# Reading the interface between a minibinder and a DUF1819 protein

A tyrosine on a loop is the most distinctive residue of this site, offering an aromatic ring for a binder helix to lie against. The target is a DUF1819 domain-containing protein from Gammaproteobacteria, and the binder is a 71-residue helical minibinder. All structures and binding outcomes here are computed, not measured.

Target sequence: MKTEKYRMSFTAGTLLLQESVSIAEIYLETGDWDEVRDEVISRNILQARIESTAKRICLELCARLKYLHEDELELLVEGDHQEQAYLLWLAVCRCYRFIYEFSTEIIREHFLTLKYDLHHEDYDAFFNAKIEWHEELEKITDSTSYKLRQVLFKMLHEAELLNTNNSIIPAMLSSRLIDVICKHSAQDLRIYPVMDSQLQGCG

Starting binder: MTEEERQKQILDTKLMLLGVLIGQQIAQQMTKAVKKSPIRSQEALEAIKEIKEELDKMEILTKEIIAELES

The two are predicted to dock like this:
């Protein structure tokens, strides 16, 4: 039985927290992703030297943010830095099934079994295991696979889910963050390294 | 040391490591709070930095202990 194909195009940028929040602010004002794109480019929000680079990054960030519901976007704009990082990680996980599965099957599983280290070898083993069910991964070159891993680990650091020693940091989810995610999809809270008891009120 | 004692010591040390990682998260939040304060005390930032350095040493030590116990 074949599963859905992975999208592996997440190397256009890392988490890009400040840029993502700025784009979300514009969207909440305009209600239109085409107007967002036009304003981001005309105001040079991304401060890119080359317009084609700004357009590519803008497309990626808009694609990620489209996976957040309007009240999640409101919290992204109004929240503290950690809430913003966690919501952007949520957007990335929803946008990229591969990353969603890595978060739930590897990172959370390590945390729940008291295995706090996350090594590059864990990513490599996960990637190789997924090839069996996802033939599109066989076509990825070694250099692209290396870049995919580098970007993923950098996003985890920026999301405050890994420390500088690549230990998994327990997520500290605020009540309003839990509530807004739970309202739409309680199972998505399992992308974070948290105990099930911290999610009891969800449901 | 018995196998039961060894397994208990591994569990206890892993739980200590969890506490260290929570401590690192709290220290990071304190840094952000101080930087947002109108005062932005450099003394407070340096004290938190020293706490972060001690927590890093504790993380490394507890990981080494776990590795020895599991070997």
């Amino acid at each position: 039985m074949k599963t859905e194909k992975y999208r592996m195009s997440f190397t256009a940028g890392t988490l890009l927290l400040q840029e993502s929040v700025s784009i979300a602010e514009i969207y909440l004002e305009t209600g239109d992703w085409d107007e967002v794109r036009d304003e981001v480019i005309s105001r040079n929000i991304l401060q890119a030297r080359i317009e084609s680079t700004a357009k590519r990054i803008c497309l990626e960030l808009c694609a990620r943010l489209k996976y957040l519901h309007e009240d999640e976007l409101e919290l992204l704009v109004e929240g503290d830095h950690q809430e913003q990082a966690y919501l952007l990680w949520l957007a990335v996980c929803r946008c990229y099934r591969f990353i969603y599965e890595f978060s739930t099957e590897i990172i959370r599983e390590h945390f729940l079994t008291l295995k706090y280290d996350l090594h590059h070898e864990d990513y490599d083993a996960f990637f190789n295991a997924k090839i069996e069910w996802h033939e599109e991964l066989e076509k990825i070159t070694d250099s692209t696979s290396y870049k995919l891993r580098q970007v993923l680990f950098k996003m985890l650091h920026e999301a405050e889910l890994l420390n500088t020693n690549n230990s998994i940091i327990p997520a500290m989810l605020s009540s309003r963050l839990i509530d807004v995610i739970c309202k739409h999809s309680a199972q998505d809270l399992r992308i974070y390294p948290v105990m099930d008891s911290q999610l009891q009120g969800c449901g | 040391m018995t196998e039961e004692e060894r397994q208990k010591q591994i569990l206890d040390t892993k739980l200590m490591l969890l506490g260290v990682l929570i401590g690192q998260q709290i220290a990071q939040q304190m840094t952000k709070a101080v930087k947002k304060s109108p005062i932005r005390s450099q003394e407070a930032l340096e004290a938190i930095k020293e706490i972060k350095e001690e927590l890093d040493k504790m993380e490394i030590l507890t990981k080494e202990i776990i590795a020895e116990l599991e070997s």

Each design is compared with its parent, the best binder up to that point. Replacements are always in the binder, and residues numbered 79 or higher belong to the target.

## 1. Leu21→Met and Glu59→Asp

Leu21, on the binder's first helix, rests against target Tyr116 and Pro170. Glu59, on the second helix, hydrogen-bonds to Asn163, Asn165 and Ser167. With both replaced, predicted binding is weaker, so the parent stays.

Met21 keeps the same partners, but Asp59 makes no lasting contact, and the hydrogen bonds from binder Gln24 to Asn163 and Asp56 to Asn165 also vanish. Aspartate may be too short to reach this polar loop, although the two replacements cannot be judged separately.

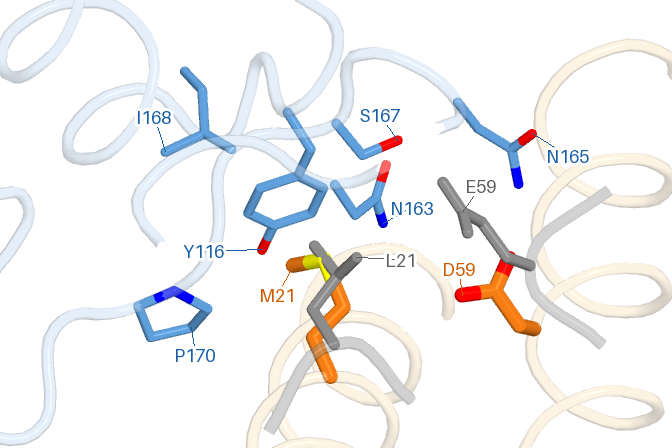
Leu21→Met and Glu59→Asp, with old side chains gray, new ones orange, and target residues including Tyr116, Asn163, Asn165 and Pro170 blue. Dashes in these pictures mark polar contacts in a single prediction; the text counts only contacts that most of the models share.

## 2. Gln25→Gly

Gln25 sits on the first helix against target Ile169 and Met172. Removing its side chain strengthens predicted binding, and Gly25 is carried forward.

Glycine only grazes those residues, while binder Leu21 gains contact with Ile169. The likely benefit is room for the helix to settle against this hydrophobic loop.

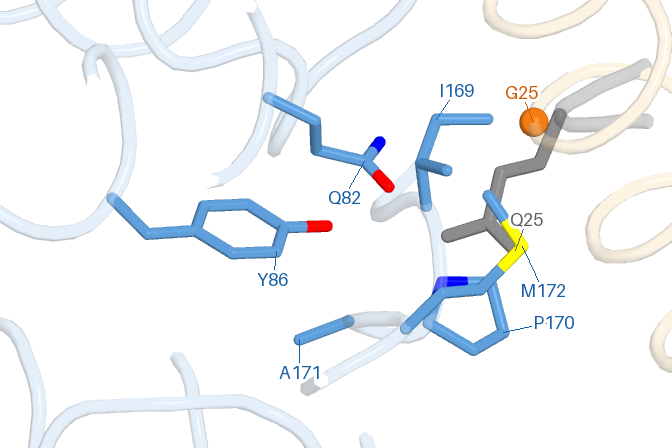
Gln25→Gly beside target Gln82, Ile169, Pro170 and Met172.

## 3. Gln29→Asn and Lys36→Arg

Further along the first helix, Gln29 hydrogen-bonds to target Gln82 and touches Met172, while Lys36 has no regular partner. Predicted binding is stronger, and both replacements join the parent.

Asn29 leans on Gln82 without the hydrogen bond. Arg36 lies against His81 and hydrogen-bonds to Gln84. Its broad guanidinium group plausibly extends the interface, but this design cannot divide the credit.

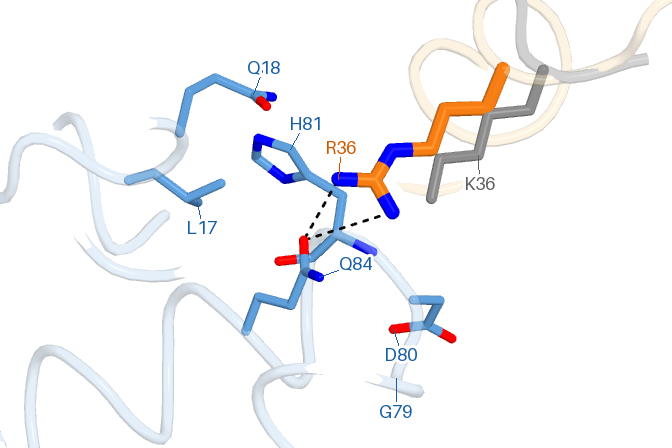
Lys36→Arg near target Gly79, Asp80, His81 and Gln84.

## 4. Leu61→Ala

Leu61, on the second helix, makes no sustained contact with the target. Predicted binding is essentially unchanged, and the parent keeps leucine. Alanine does not engage the target either, as expected for a position outside the interface.

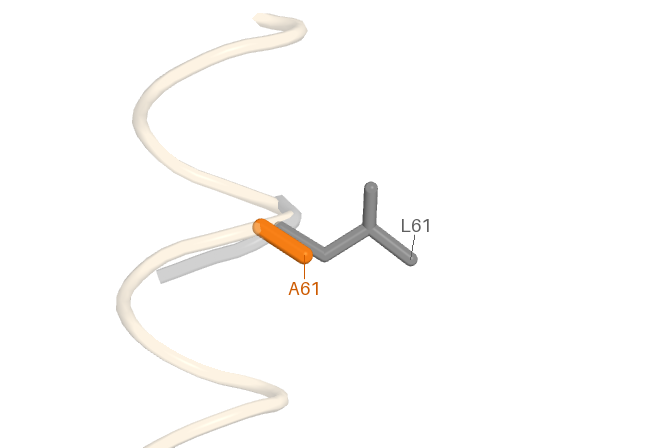
Leu61→Ala, with no target residue close enough to draw.

## 5. Gly25→Lys

In the parent, Gly25 just brushes target Gln82, Ile169 and Met172. Lysine makes predicted binding much weaker and is dropped.

Lys25 contacts all of them, hydrogen-bonds to Gln82 and Tyr86, and forms a salt bridge with Glu160. Elsewhere, however, Leu21 loses Ile169, Asn29 loses Gln82 and Arg36 loses His81. The long, charged side chain probably wedges the surfaces apart at a cost its own bonds cannot repay.

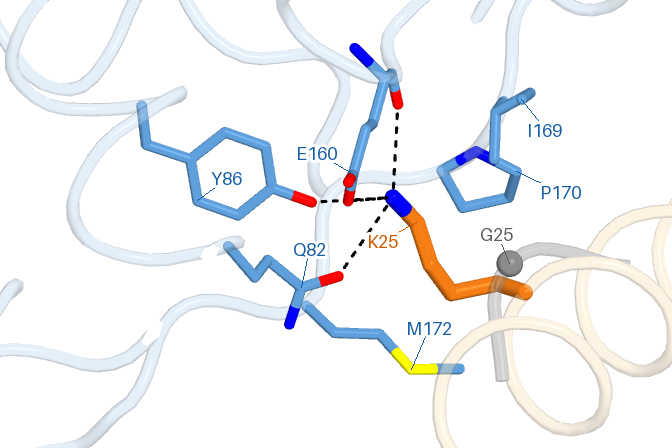
Gly25→Lys among target Gln82, Tyr86, Glu160, Ile169 and Met172.

## 6. Leu21→Phe

Leu21 now bridges target Tyr116 and Ile169. The replacement gives far weaker predicted binding, so leucine remains.

Phe21 keeps Tyr116 but trades Ile169 for Ser167. Binder Leu18 shifts from Tyr116 toward Pro170, and Asp56 loses its bond to Asn165. The rigid ring seems too bulky to fit without displacing its neighbors.

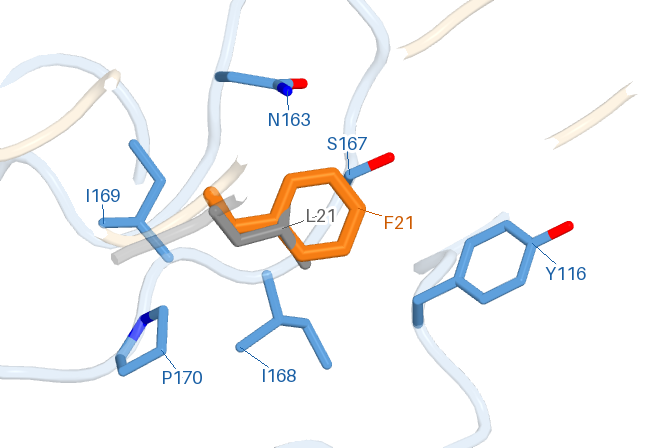
Leu21→Phe beside target Tyr116, Ser167, Ile169 and Pro170.

## 7. Leu17→Gln and Gln28→Lys

On the first helix, Leu17 lies against target Tyr116 and Gln28 against Glu160. Predicted binding is much weaker, and neither replacement is kept.

The binder cannot be placed reliably, so there are no new contacts to interpret. A polar amide may be a poor partner for the tyrosine ring, but Lys28 could also contribute.

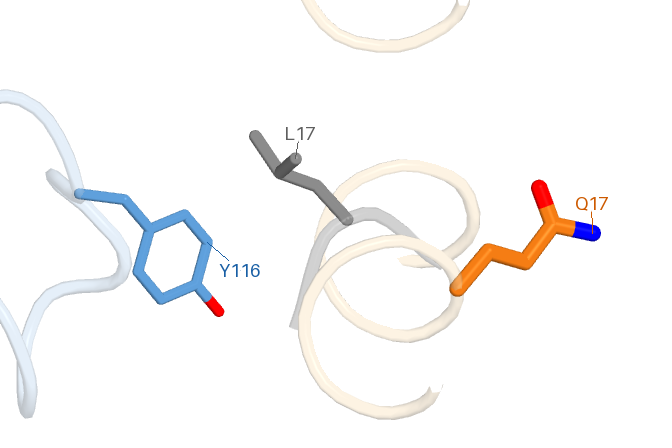
Leu17→Gln beside target Tyr116, with the variant laid onto the parent's pose.

## 8. Leu18→Phe

Leu18 nestles against target Phe111 and Tyr116. Phenylalanine weakens predicted binding, and the parent stands.

The ring keeps both partners and adds Leu114 and Pro170. Meanwhile, binder Lys14 loses a backbone hydrogen bond with Tyr116, and Leu21 loses Tyr116 and Ile169. The larger residue appears to gain its contacts at the expense of the surrounding fit.

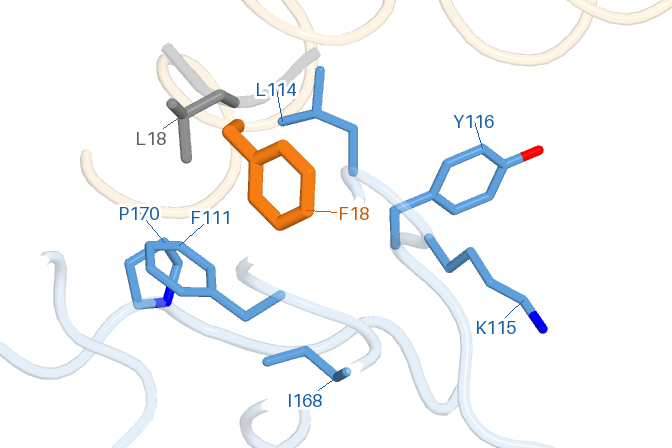
Leu18→Phe among target Phe111, Leu114, Tyr116 and Pro170.

## 9. Leu17→Val

Here Leu17, which covers part of target Tyr116, is replaced alone. Predicted binding becomes far weaker, and valine is set aside.

No dependable model of the complex emerges. Valine is still hydrophobic, but it is shorter and less comfortable in a helix, suggesting that this position needs leucine's reach or shape as well.

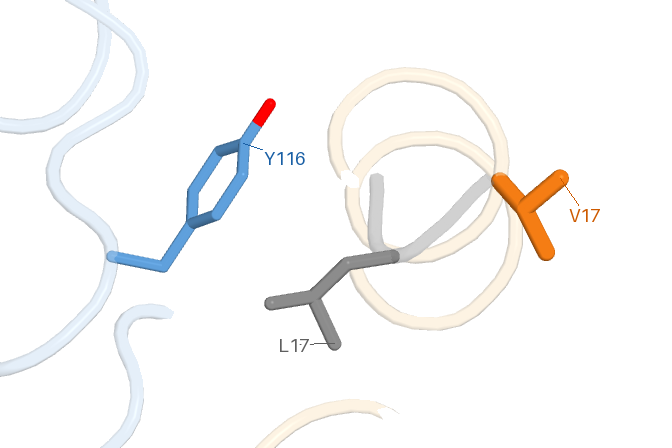
Leu17→Val next to target Tyr116, with the variant superimposed on the parent's pose.

## 10. Arg36→Leu

Arg36 contacts target His81 and hydrogen-bonds to Gln84. With leucine, predicted binding is weaker, so arginine stays.

Leu36 finds no stable partner, and a new hydrogen bond from binder Asn29 to Gln82 apparently fails to compensate. This edge of the site seems to suit arginine's length and polar tip.

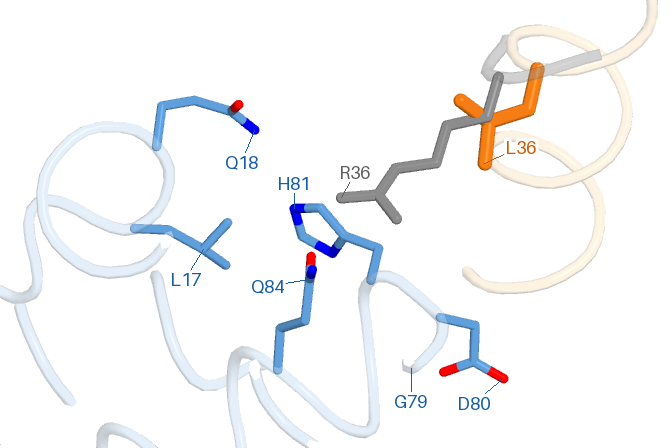
Arg36→Leu near target Gly79, His81 and Gln84.

## 11. Lys14→Val

Lys14, on the first helix, touches target Leu114 and makes a backbone hydrogen bond with Tyr116. The result is much weaker predicted binding, and lysine is retained.

Val14 touches both residues but lacks the hydrogen bond. Along the helix, Leu21 loses Ile169, Gln28 loses Glu160 and Arg36 loses His81. Lysine may act as a tether that sets the angle of the whole helix.

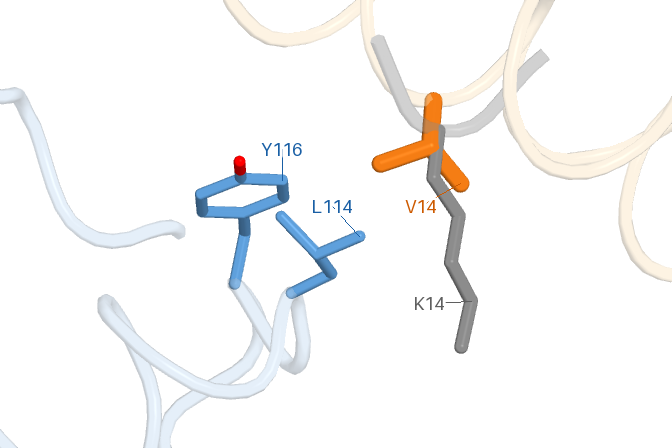
Lys14→Val beside target Leu114 and Tyr116.

## 12. Gln28→Tyr

Gln28 rests on the target's loop residue Glu160. Predicted binding stays about level, and the parent is unchanged.

Tyr28 keeps Glu160 and also reaches Asn163. There seems to be space for a ring here, but little reward for laying it over polar residues.

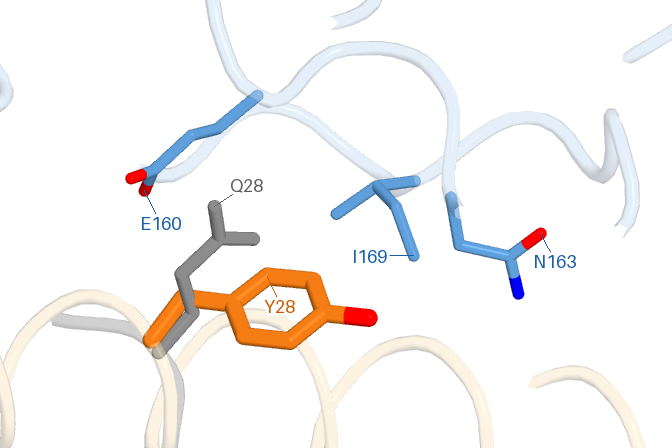
Gln28→Tyr near target Glu160, Asn163 and Ile169.

## 13. Gln24→Tyr

From the first helix, Gln24 hydrogen-bonds to target Asn163. Tyrosine yields weaker predicted binding and is not adopted.

Tyr24 presses against Asn163 and Ile169 without that bond, and binder Gln28, Asn29 and Arg36 lose packing contacts. A flexible amide probably matches the asparagine better than a bulky ring does.

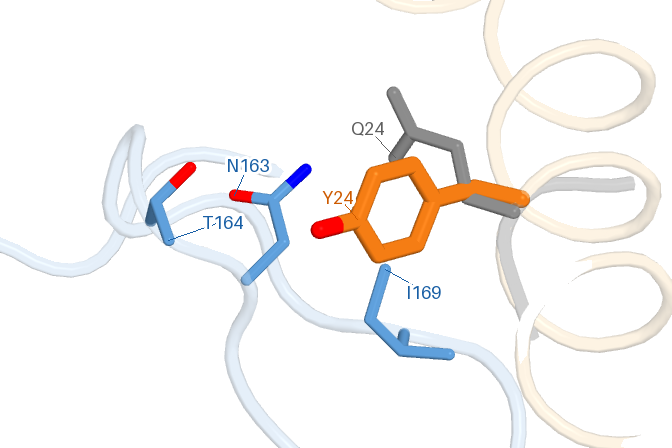
Gln24→Tyr beside target Asn163, Thr164 and Ile169.

## 14. Lys32→His

Lys32 forms a salt bridge with target Glu160 in the starting binder, but in the current parent it only lies against His81. Predicted binding is stronger with histidine, and this design becomes the parent.

His32 touches and hydrogen-bonds to both His81 and Glu160. Binder Arg36 adds a bond to the Gly79 backbone, and Leu21 gains Ser167. The compact imidazole, able to donate and accept hydrogen bonds, seems well suited to linking the target's helix and loop.

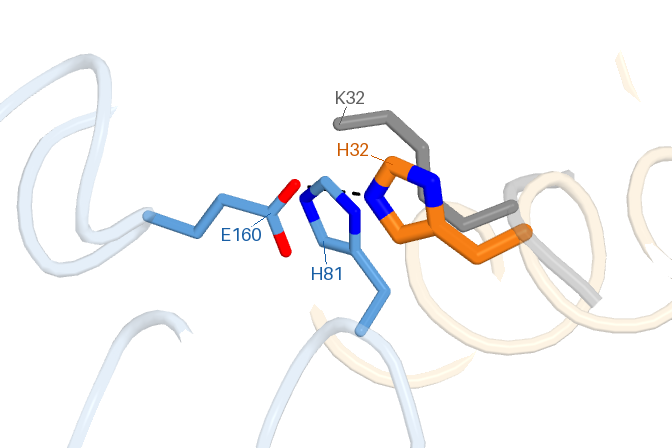
Lys32→His with target His81 and Glu160.

## 15. Gly25→Gln

Gly25 skims target Gln82, Ile169 and Met172, and this replacement restores the starting residue. Predicted binding weakens, so glycine stays.

Gln25 contacts Ile169 and Met172 and hydrogen-bonds to Tyr86 and the Pro170 backbone. Nothing is lost elsewhere, so the contacts do not explain the result. Crowding or the cost of burying a polar group would fit both glutamine and lysine here.

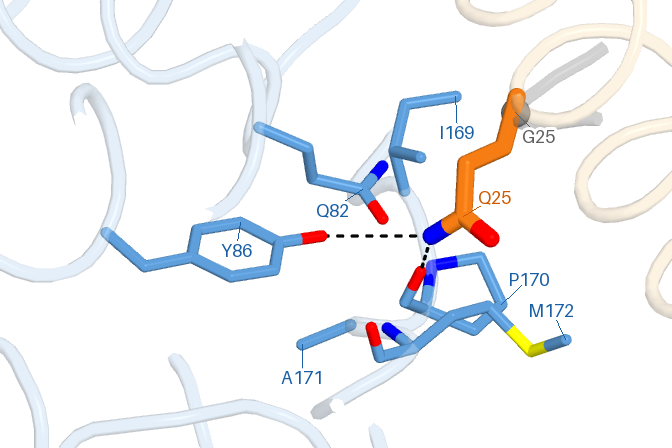
Gly25→Gln among target Tyr86, Ile169, Pro170 and Met172.

## 16. Leu17→Phe and Leu21→Ala

Both leucines touch target Tyr116, and Leu21 also meets Ser167, Ile169 and Pro170. Together the replacements leave predicted binding far weaker, and both are discarded.

The binder's placement is too uncertain to assign contacts. Phe17 may crowd the tyrosine and Ala21 may leave a cavity, but neither effect is isolated.

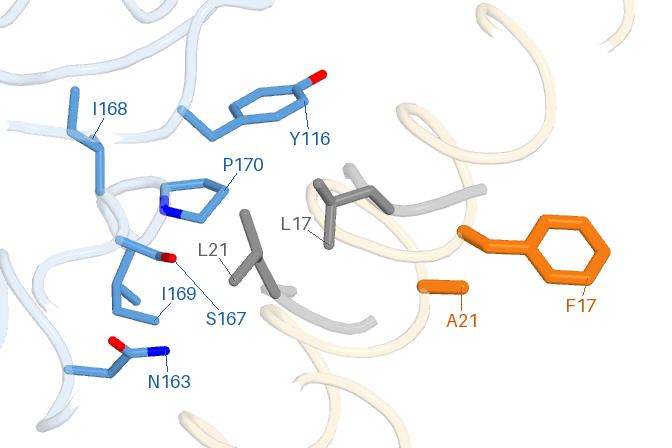
Leu17→Phe and Leu21→Ala near target Tyr116, Ser167, Ile169 and Pro170, with the variant overlaid on the parent's pose.

## The best design

Design 14 ranks highest, with much stronger predicted binding than the start and a confidently modelled interface. It carries Gln25→Gly, Gln29→Asn, Lys32→His and Lys36→Arg.

Final binder: MTEEERQKQILDTKLMLLGVLIGQGIAQNMTHAVKRSPIRSQEALEAIKEIKEELDKMEILTKEIIAELES

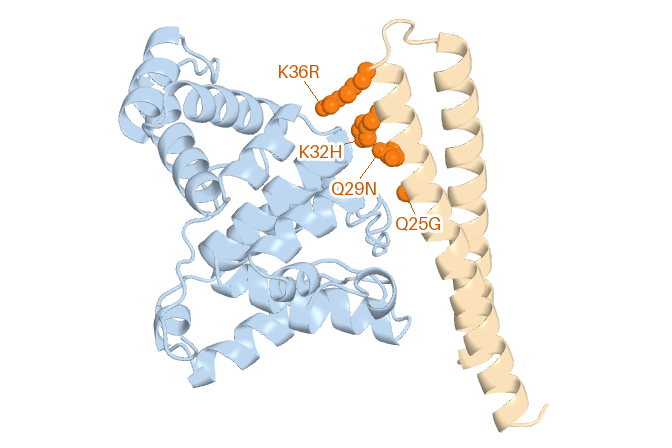
The final complex, with the target pale blue, the binder pale orange, and side chains that differ from the start as orange spheres.

## What this target wants from a binder

The predictions favor leucines at binder positions 17, 18 and 21, gathered around target Tyr116 and extending to Phe111, Ile169 and Pro170, with Lys14 securing one end. Phenylalanine at 18 or 21 and valine at 14 or 17 are disfavored. At position 25, facing Ile169 and Met172, glycine is preferred to the long polar side chains tried.

Around this core, the models favor polar groups with suitable reach: Gln24 for Asn163, His32 for His81 and Glu160, and Arg36 for Gly79, His81 and Gln84. Tyrosine at 24 and leucine at 36 give up those hydrogen bonds. On the second helix, Asp56, Glu59 and Lys63 bond to the loop from Asn163 to Ser167, and Lys63 also pairs with Asp117, though none of them is tested alone, and neither is Asn29. Position 28 tolerates tyrosine, and position 61 tolerates alanine.

Above all, the predictions argue against enlarging a side chain simply to add contacts, because on this surface the extra bulk often costs its neighbors their fit.